Side-chain recognition at the surface of a 7,8-dihydroneopterin aldolase

The binder covered a surface made up of a short helix, neighboring strands and adjoining loops on 7,8-dihydroneopterin aldolase from Bacteroidia, an enzyme of folate biosynthesis. All structures and binding effects described here came from computation, and none was measured.

Target sequence: MTTQIRLDKMKFYAYHGVMEQERNVGNHFTVDLTITAPLEAATRTDALEDTINYAEVFAVVKREMDIPSRLLEHVGGRILASLKASFPQITALEVKVSKMSPPFGGDVESAAVILRETYKA

Starting binder, 65 residues: GFFPKPEDLKYMEEFARRARKLIEKGKMDRETLELIIRSQAKMYKGSEDKALFRKHAEELLEMLQ

The predicted pose of the binder on its target:
């Protein structure tokens, strides 16, 4: 059995950006997260200790989003590292960090980075 | 939605406060402010939210005339 938890379109107001003005005034961001972990026991036990609590996952992501970075890659990397540290049972992670309507003159809905990690069992 | 969410109002007010401070320090030019305003405006969907944000945006742009 392969098991995944997804948190889709977690919304944040945050202060990431290369430009000083951007980091000072902030912008809207979204985070999409896919967690692969061995959660098969929870399908039988209905026990919270046998799964990963998505409220705790959100809290980890929020903590990292609340720390400004210049690059989306940097905050994405911190999210991956913090999630793996908090939930050692994770076997793979994918995070997408999106800056909404970035202020660079082009007409895009968002600019995003996607980071994928696989960990040894 | 129909009424601004408490968090949306908080961020809008904080944006205006922080942008004003940058303008007062001479760290915000008009072109950059217009890009940032356009970016921020796309996030507000309700008519009340849009009107409130437009008021902030107009006040900020007046400071850079």
């Amino acid at each position: 059995m392969t098991t995944q938890i997804r948190l889709d379109k977690m919304k944040f107001y945050a202060y990431h950006g290369v430009m000083e003005q951007e980091r000072n005034v902030g912008n809207h961001f979204t985070v999409d997260l896919t967690i692969t972990a061995p959660l098969e026991a929870a399908t039988r036990t209905d026990a919270l200790e046998d799964t990963i609590n998505y409220a705790e996952v959100f809290a980890v992501v929020k903590r990292e989003m609340d720390i400004p970075s210049r690059l989306l890659e940097h905050v994405g990397g911190r999210i991956l590292a913090s999630l793996k540290a908090s939930f050692p049972q994770i076997t793979a992670l994918e995070v997408k960090v999106s800056k909404m309507s970035p202020p660079f003159g082009g007409d895009v809905e968002s600019a995003a980075v996607i980071l994928r990690e696989t960990y040894k069992a | 939605g129909f009424f601004p969410k408490p968090e949306d109002l908080k961020y809008m007010e904080e944006f205006a406060r922080r942008a004003r401070k940058l303008i007062e320090k001479g760290k915000m030019d008009r072109e950059t402010l217009e890009l940032i305003i356009r970016s921020q405006a796309k996030m507000y969907k309700g008519s009340e939210d849009k009107a409130l944000f437009r008021k902030h945006a107009e006040e900020l742009l007046e400071m850079l005339q």

The target's helix presented E20, Q21, E22, N24 and V25, its strands included Y13, N27, H28 and M100, and one loop carried S101, P103, F104 and D107. The helical minibinder met this surface mainly with its first two helices and the loop between them. Each variant was made from the baseline, the best design up to that point. All changes were in the binder.

1. The variant combined Y to N at position 11, A to L at position 19 and Y to L at position 44. In the first helix, Y11 had rested against target Y13 and A19 had grazed target V25, while Y44, in a loop, had no lasting target contact. Predicted binding was reduced, and the baseline stood. No reliable pose emerged. Loss of the aromatic pairing was a possible cause, but the changes could not be separated.

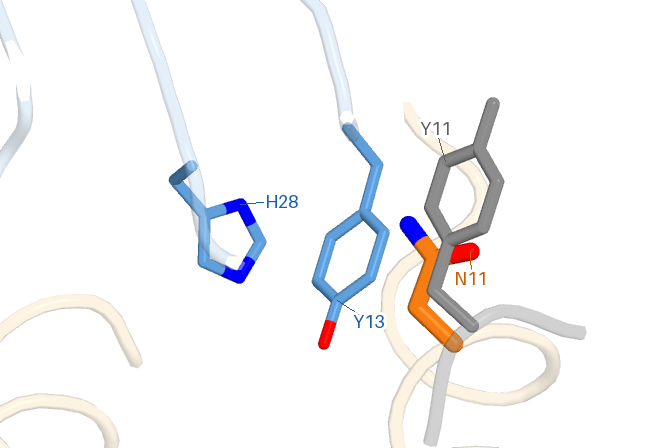
Y to N at position 11 beside target Y13 and H28, with the old side chain gray, the new one orange and target residues blue. Dashes in these pictures mark polar contacts in a single prediction; some don't hold up in repeat predictions, and the text doesn't count them.

2. Three changes fell in the first helix: E to S at position 14, R to Q at position 18 and A to D at position 19. E14 and A19 had only brushed the target, whereas R18 had lain against target Y15, N24 and V25 and hydrogen-bonded to the N24 backbone. The variant was far inferior by the score and was dropped. Its placement was uncertain. Glutamine may have lacked arginine's reach, and aspartate may have been poorly suited to nonpolar V25.

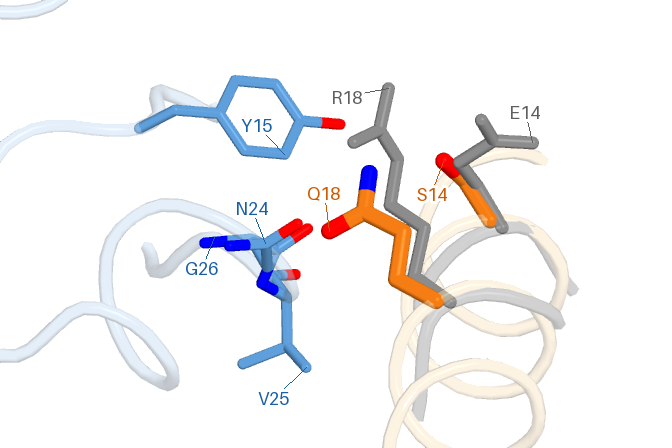
R to Q at position 18 and E to S at position 14, overlaid on the baseline pose near target Y15, N24, V25 and G26.

3. The change was Q to R at position 40, in the second helix. Q40 had hydrogen-bonded to target Y13 and the backbone of target G26. The variant was predicted to bind more tightly and became the baseline. Arginine kept both bonds and also reached target N27. Elsewhere, binder Y11 picked up target H28 and binder L35 picked up target F104. The longer side chain probably helped by covering more surface while still donating hydrogen bonds.

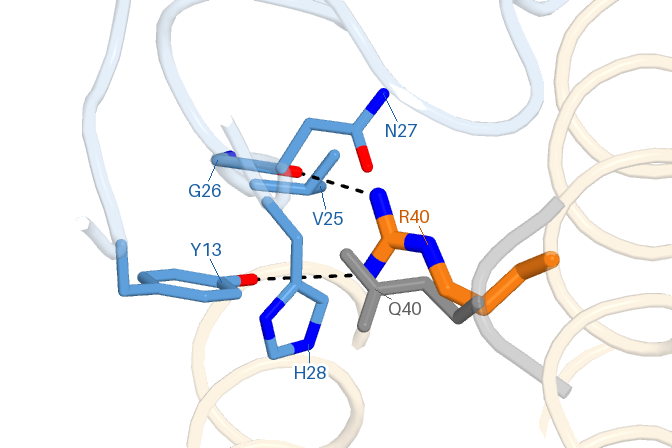
Q to R at position 40, with target Y13, V25, G26, N27 and H28.

4. K to N at position 27 was paired with I to Y at position 36. K27, in the connecting loop, had formed a salt bridge with target E20 and a backbone hydrogen bond to target Q21. I36, in the second helix, had sat against target Q21, V25 and P103. The pair was computed to be strongly unfavorable and was discarded. Asparagine replaced the salt bridge with a hydrogen bond, and tyrosine added packing and a hydrogen bond at target E22. The ring may have been too bulky, since binder R40 also lost target N27.

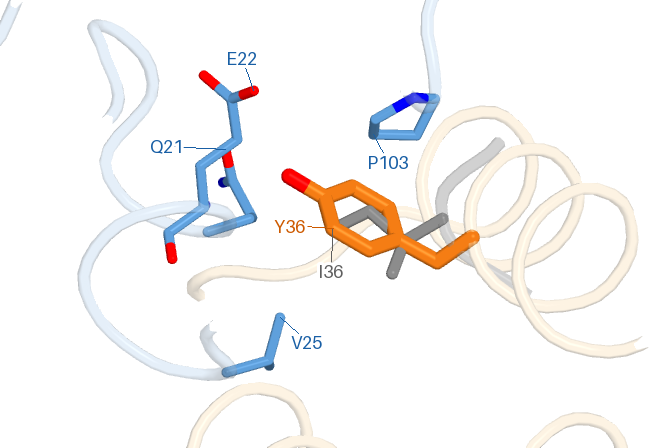
I to Y at position 36, with target Q21, E22, V25 and P103.

5. The second helix received I to L at position 37 and M to Q at position 43. I37 had no regular target partner, and M43 had lain against target H28, M100 and S101. Predicted binding was improved, and both changes were carried forward. L37 stayed off the interface, while Q43 hydrogen-bonded to target N27 and the M100 backbone. A polar side chain may have suited this partly polar patch, although neither change was tested alone.

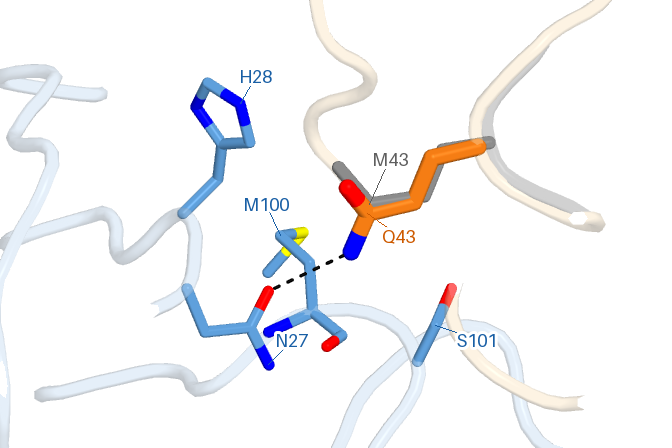
M to Q at position 43, with target N27, H28, M100 and S101.

6. F to L at position 2 accompanied R to Y at position 40. F2, in the N-terminal tail, had no steady hold on the target, and R40 had engaged target Y13, G26 and N27. Predicted binding was essentially unchanged, so the baseline was retained. Tyrosine kept the G26 bond and lay against target V25, N27 and P103. This packing may have offset the hydrogen bonds lost to target Y13, S101 and M100.

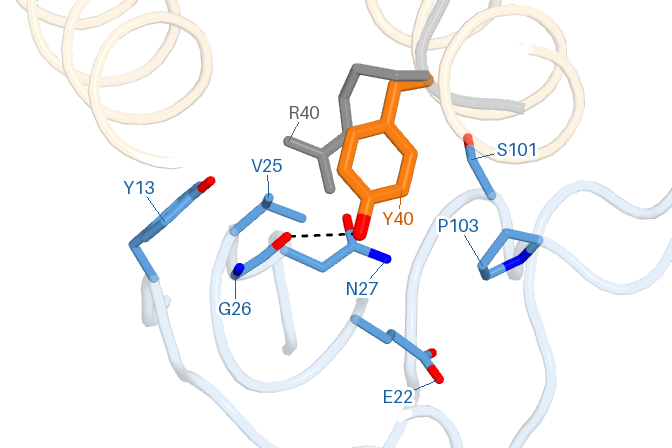
R to Y at position 40, with target Y13, E22, V25, G26, N27, S101 and P103.

7. R to Y at position 40 was combined with F to T at position 3 and A to I at position 19. R40 had the contacts just described, F3 had no persistent ones, and A19 had skimmed target V25. This variant was expected to be a much weaker binder and was set aside. I19 pressed against V25, while binder I36 lost target Q21 and P103. Because Y40 had been tolerated in variant 6, crowding by isoleucine or loss of the F3 ring seemed the likelier cause.

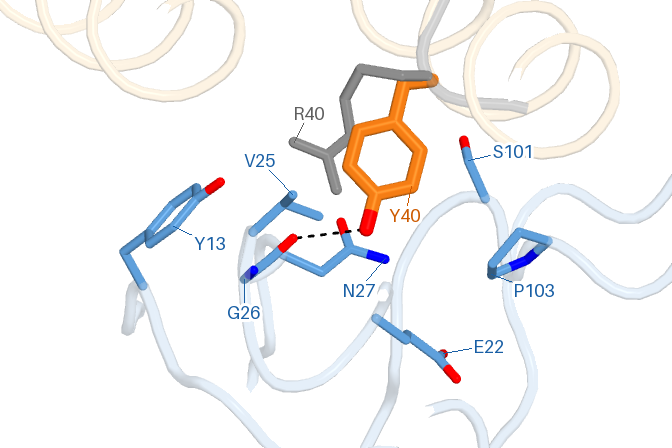
R to Y at position 40 in this variant, with target Y13, E22, V25, G26, N27, S101 and P103.

8. R to Q at position 40 restored the starting residue, replacing the arginine that had spanned target Y13, G26 and N27. The variant was inferior by the score, and arginine stayed. Glutamine preserved the bonds to Y13 and G26 but fell short of N27, and binder Q43 lost its bonds to target N27 and M100. As in variant 3, the extra reach appeared useful in this setting.

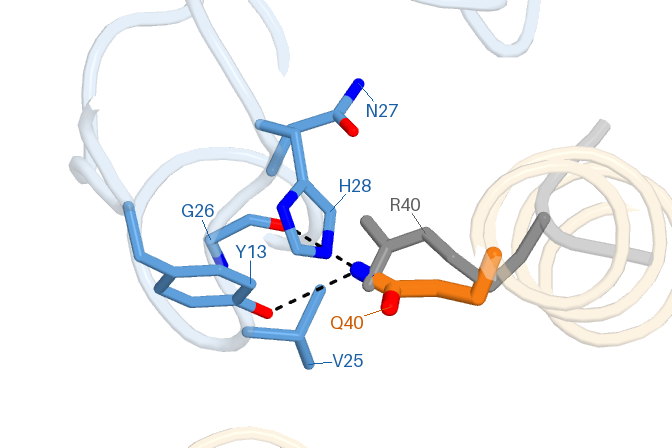
R to Q at position 40, with target Y13, V25, G26, N27 and H28.

9. The change was P to E at position 6, at the start of the first helix, where proline had made no sustained target contact. It was computed to be favorable and entered the baseline. E6 made no such contact either, but binder F3 now settled against target K11 and H28, binder Y11 left H28, and binder Q43 hydrogen-bonded to it. Removing proline's backbone constraint may have let the tail reach the target's strands.

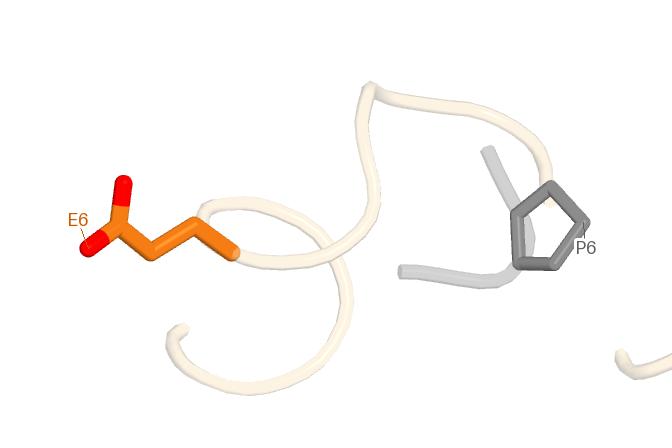
P to E at position 6, with the earlier binder overlaid on the variant's pose and no target residue near enough to show.

10. Y to E at position 11 replaced the first-helix ring that had leaned on target Y13. The variant was predicted to bind far more weakly and was rejected. Glutamate still touched Y13 and gained a hydrogen bond to target H28, but binder F3 lost H28. Together with variant 1, this suggested that a smaller polar group could not replace the broad aromatic face.

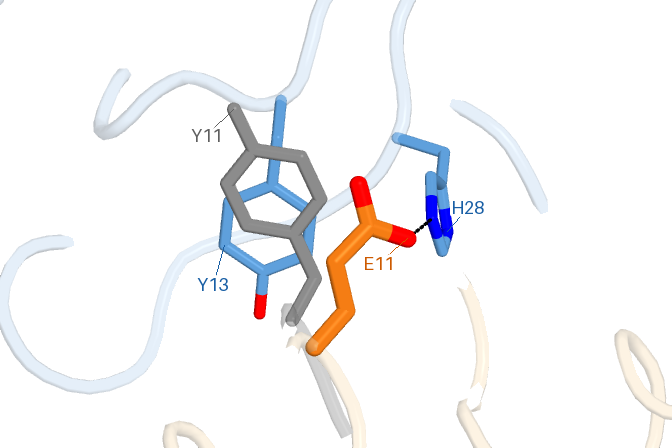
Y to E at position 11, with target Y13 and H28.

11. The changes were F to L at position 15, L to Q at position 35 and I to R at position 36. F15, in the first helix, had covered target V25. In the second, L35 had touched target P103 and F104, and I36 had touched target Q21 and P103. Predicted binding was sharply reduced, leaving the baseline in place. No dependable pose was found. Shrinking one hydrophobic side chain and making two others polar probably undermined the nonpolar center of the interface.

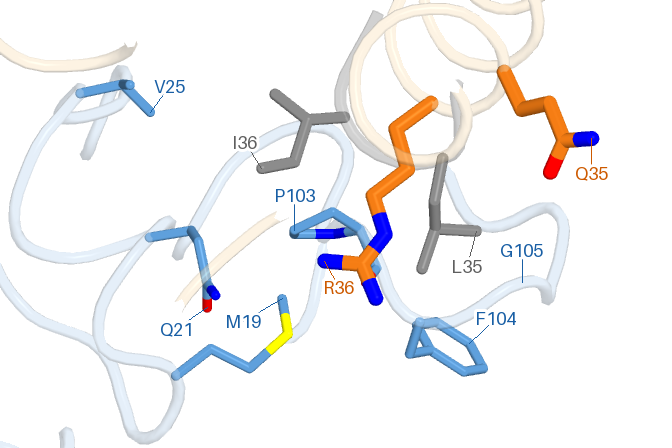
I to R at position 36 and L to Q at position 35, overlaid on the baseline pose near target M19, Q21, V25, P103, F104 and G105.

12. The change was Q to T at position 43. Glutamine had hydrogen-bonded to target N27, H28 and the M100 backbone and had touched target S101. The variant was about level by the score and was not adopted. Threonine kept only packing against H28, while binder F2 gained target M100. The glutamine's hydrogen bonds thus seemed dispensable, perhaps because water could satisfy the same groups.

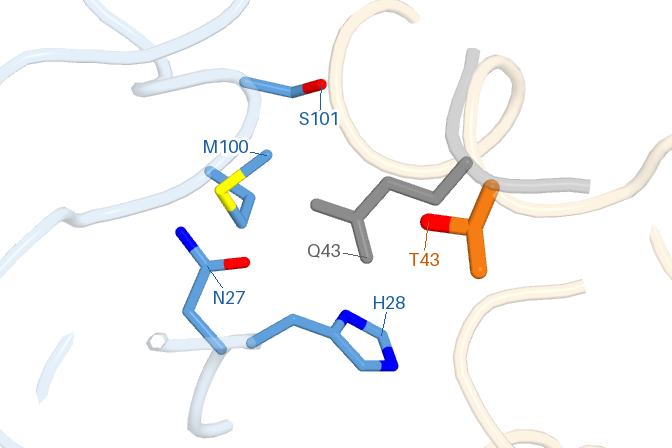
Q to T at position 43, with target N27, H28, M100 and S101.

13. L to M at position 22, in the first helix, was joined by L to V at position 35. L22 had rested on target Q21 and N24, and L35 on target P103 and F104. The pair was computed to be roughly neutral and was not kept. Both replacements preserved those contacts, and methionine also reached target E20. These positions appeared to accept some variation in nonpolar shape.

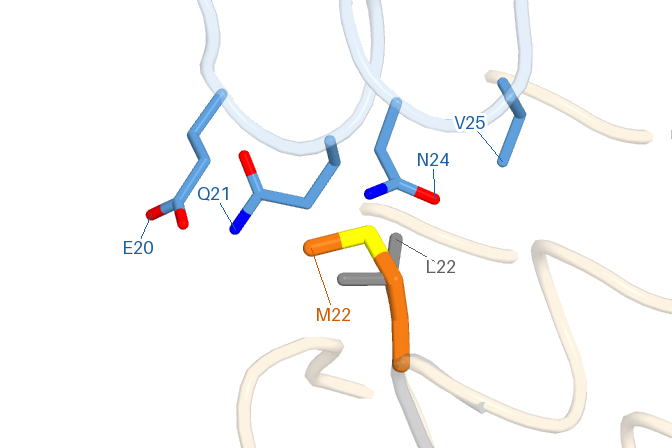
L to M at position 22, with target E20, Q21, N24 and V25.

14. The variant carried I to L at position 36, R to Q at position 40 and S to A at position 47. I36 had contacted target Q21 and P103, R40 had engaged target Y13, G26 and N27, and S47, in the third helix, had no stable contact. It was superior by the score, and all three changes were retained. L36 added target E22 and V25, while Q40 kept the Y13 and G26 bonds. Binder F2 also gained target M100. Since Q40 alone had been unfavorable, a better fit of leucine was a plausible, though unisolated, explanation.

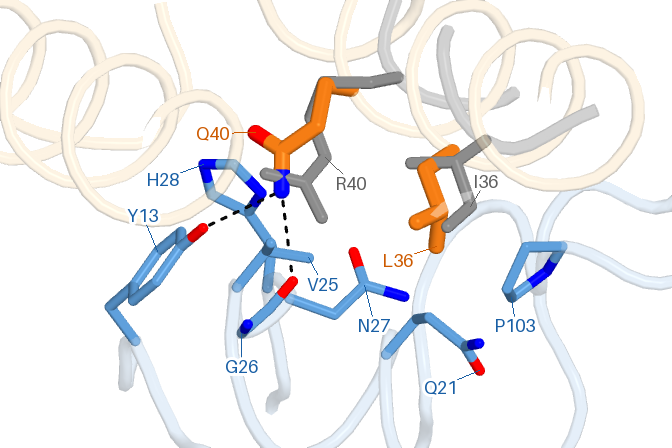
I to L at position 36 and R to Q at position 40, with target Y13, Q21, V25, G26, N27, H28 and P103.

15. K to E at position 27 reversed the charge of the loop residue that had paired with target E20. Predicted binding was little changed, and lysine remained. The salt bridge disappeared, but the backbone bond to target Q21 survived. The ion pair probably contributed little, which made Y36 the stronger suspect in variant 4.

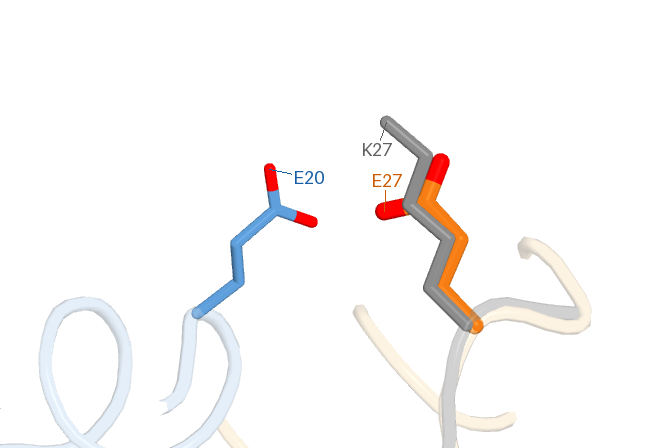
K to E at position 27, with target E20.

16. G to A at position 46, A to S at position 47 and K to V at position 50 altered the third helix and the loop before it. None of the old residues had consistently touched the target. The variant was expected to bind about as well as the baseline, which was kept. The new residues also stayed clear. Tolerance of S47 hinted that alanine had mattered little in variant 14.

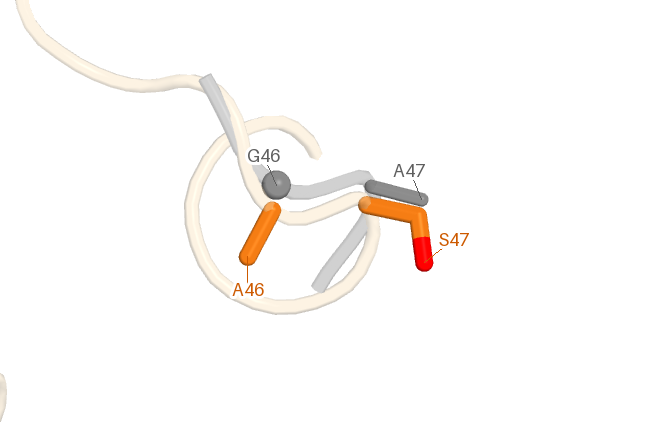
G to A at position 46 and A to S at position 47, with no target residue near enough to show.

17. The change was L to W at position 36, where leucine had nestled among target Q21, E22, V25 and P103. The variant was predicted to bind much more weakly and was not pursued. Tryptophan touched the same residues, so the contacts alone did not explain the loss. As with tyrosine, a large rigid ring may have fitted poorly in a space suited to an aliphatic side chain.

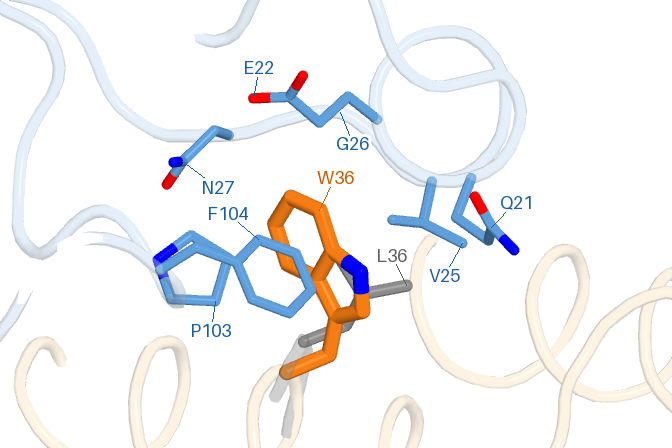
L to W at position 36, with target Q21, E22, V25, G26, N27, P103 and F104.

18. F to I at position 2 and F to V at position 3 altered the tail. F2 had lain against target K11, H28, T30 and M100, with a backbone hydrogen bond to K11, and F3 against target K11, F12, Y13 and H28. Predicted binding was greatly reduced, and both phenylalanines were kept. Neither replacement held on to the target. Once the tail had docked, it apparently needed at least one broad ring to cover the strands.

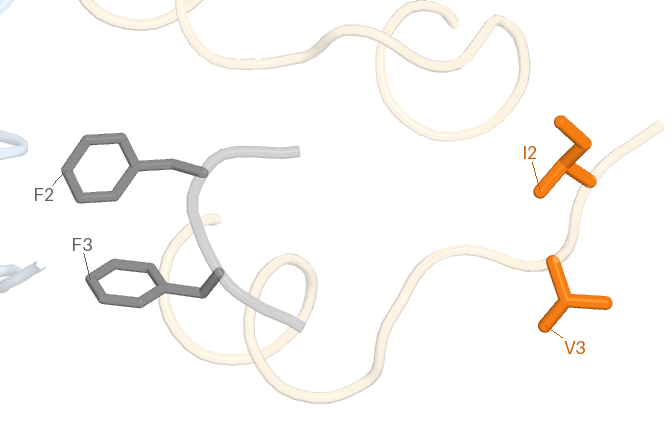
F to I at position 2 and F to V at position 3, with the baseline overlaid on the variant's pose and no target residue near enough to show.

The best design overall was variant 14, which was far superior to the start by the score and had a confidently predicted interface. It differed from the start by E6, L36, L37, Q43 and A47, with position 40 back at glutamine.

Final binder: GFFPKEEDLKYMEEFARRARKLIEKGKMDRETLELLLRSQAKQYKGAEDKALFRKHAEELLEMLQ

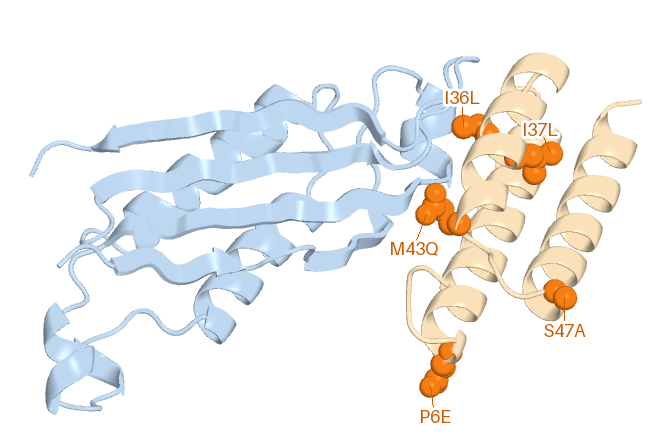
The final complex, with the target pale blue, the binder pale orange and side chains that differ from the start as orange spheres.

The predictions favored aromatic cover for the target's strands, supplied by binder F2, F3 and Y11, with glutamate rather than proline at position 6. Around target V25 and P103 they favored nonpolar side chains of the right size: leucine at position 36, leucine or valine at 35, and F15, although that residue was never changed alone. Position 40 suited a donor to the target's G26 backbone, with arginine preferred beside I36 and glutamine serving beside L36. Binder R18, against target Y15, N24 and V25, and the small A19 were best left alone, on evidence from combined changes only.

The salt bridge from position 27 and the side-chain hydrogen bonds from position 43 appeared optional. The predictions argued against large rings at position 36, small polar residues at 11, replacing both tail phenylalanines with smaller branched residues, and polar or charged groups facing target V25 and P103.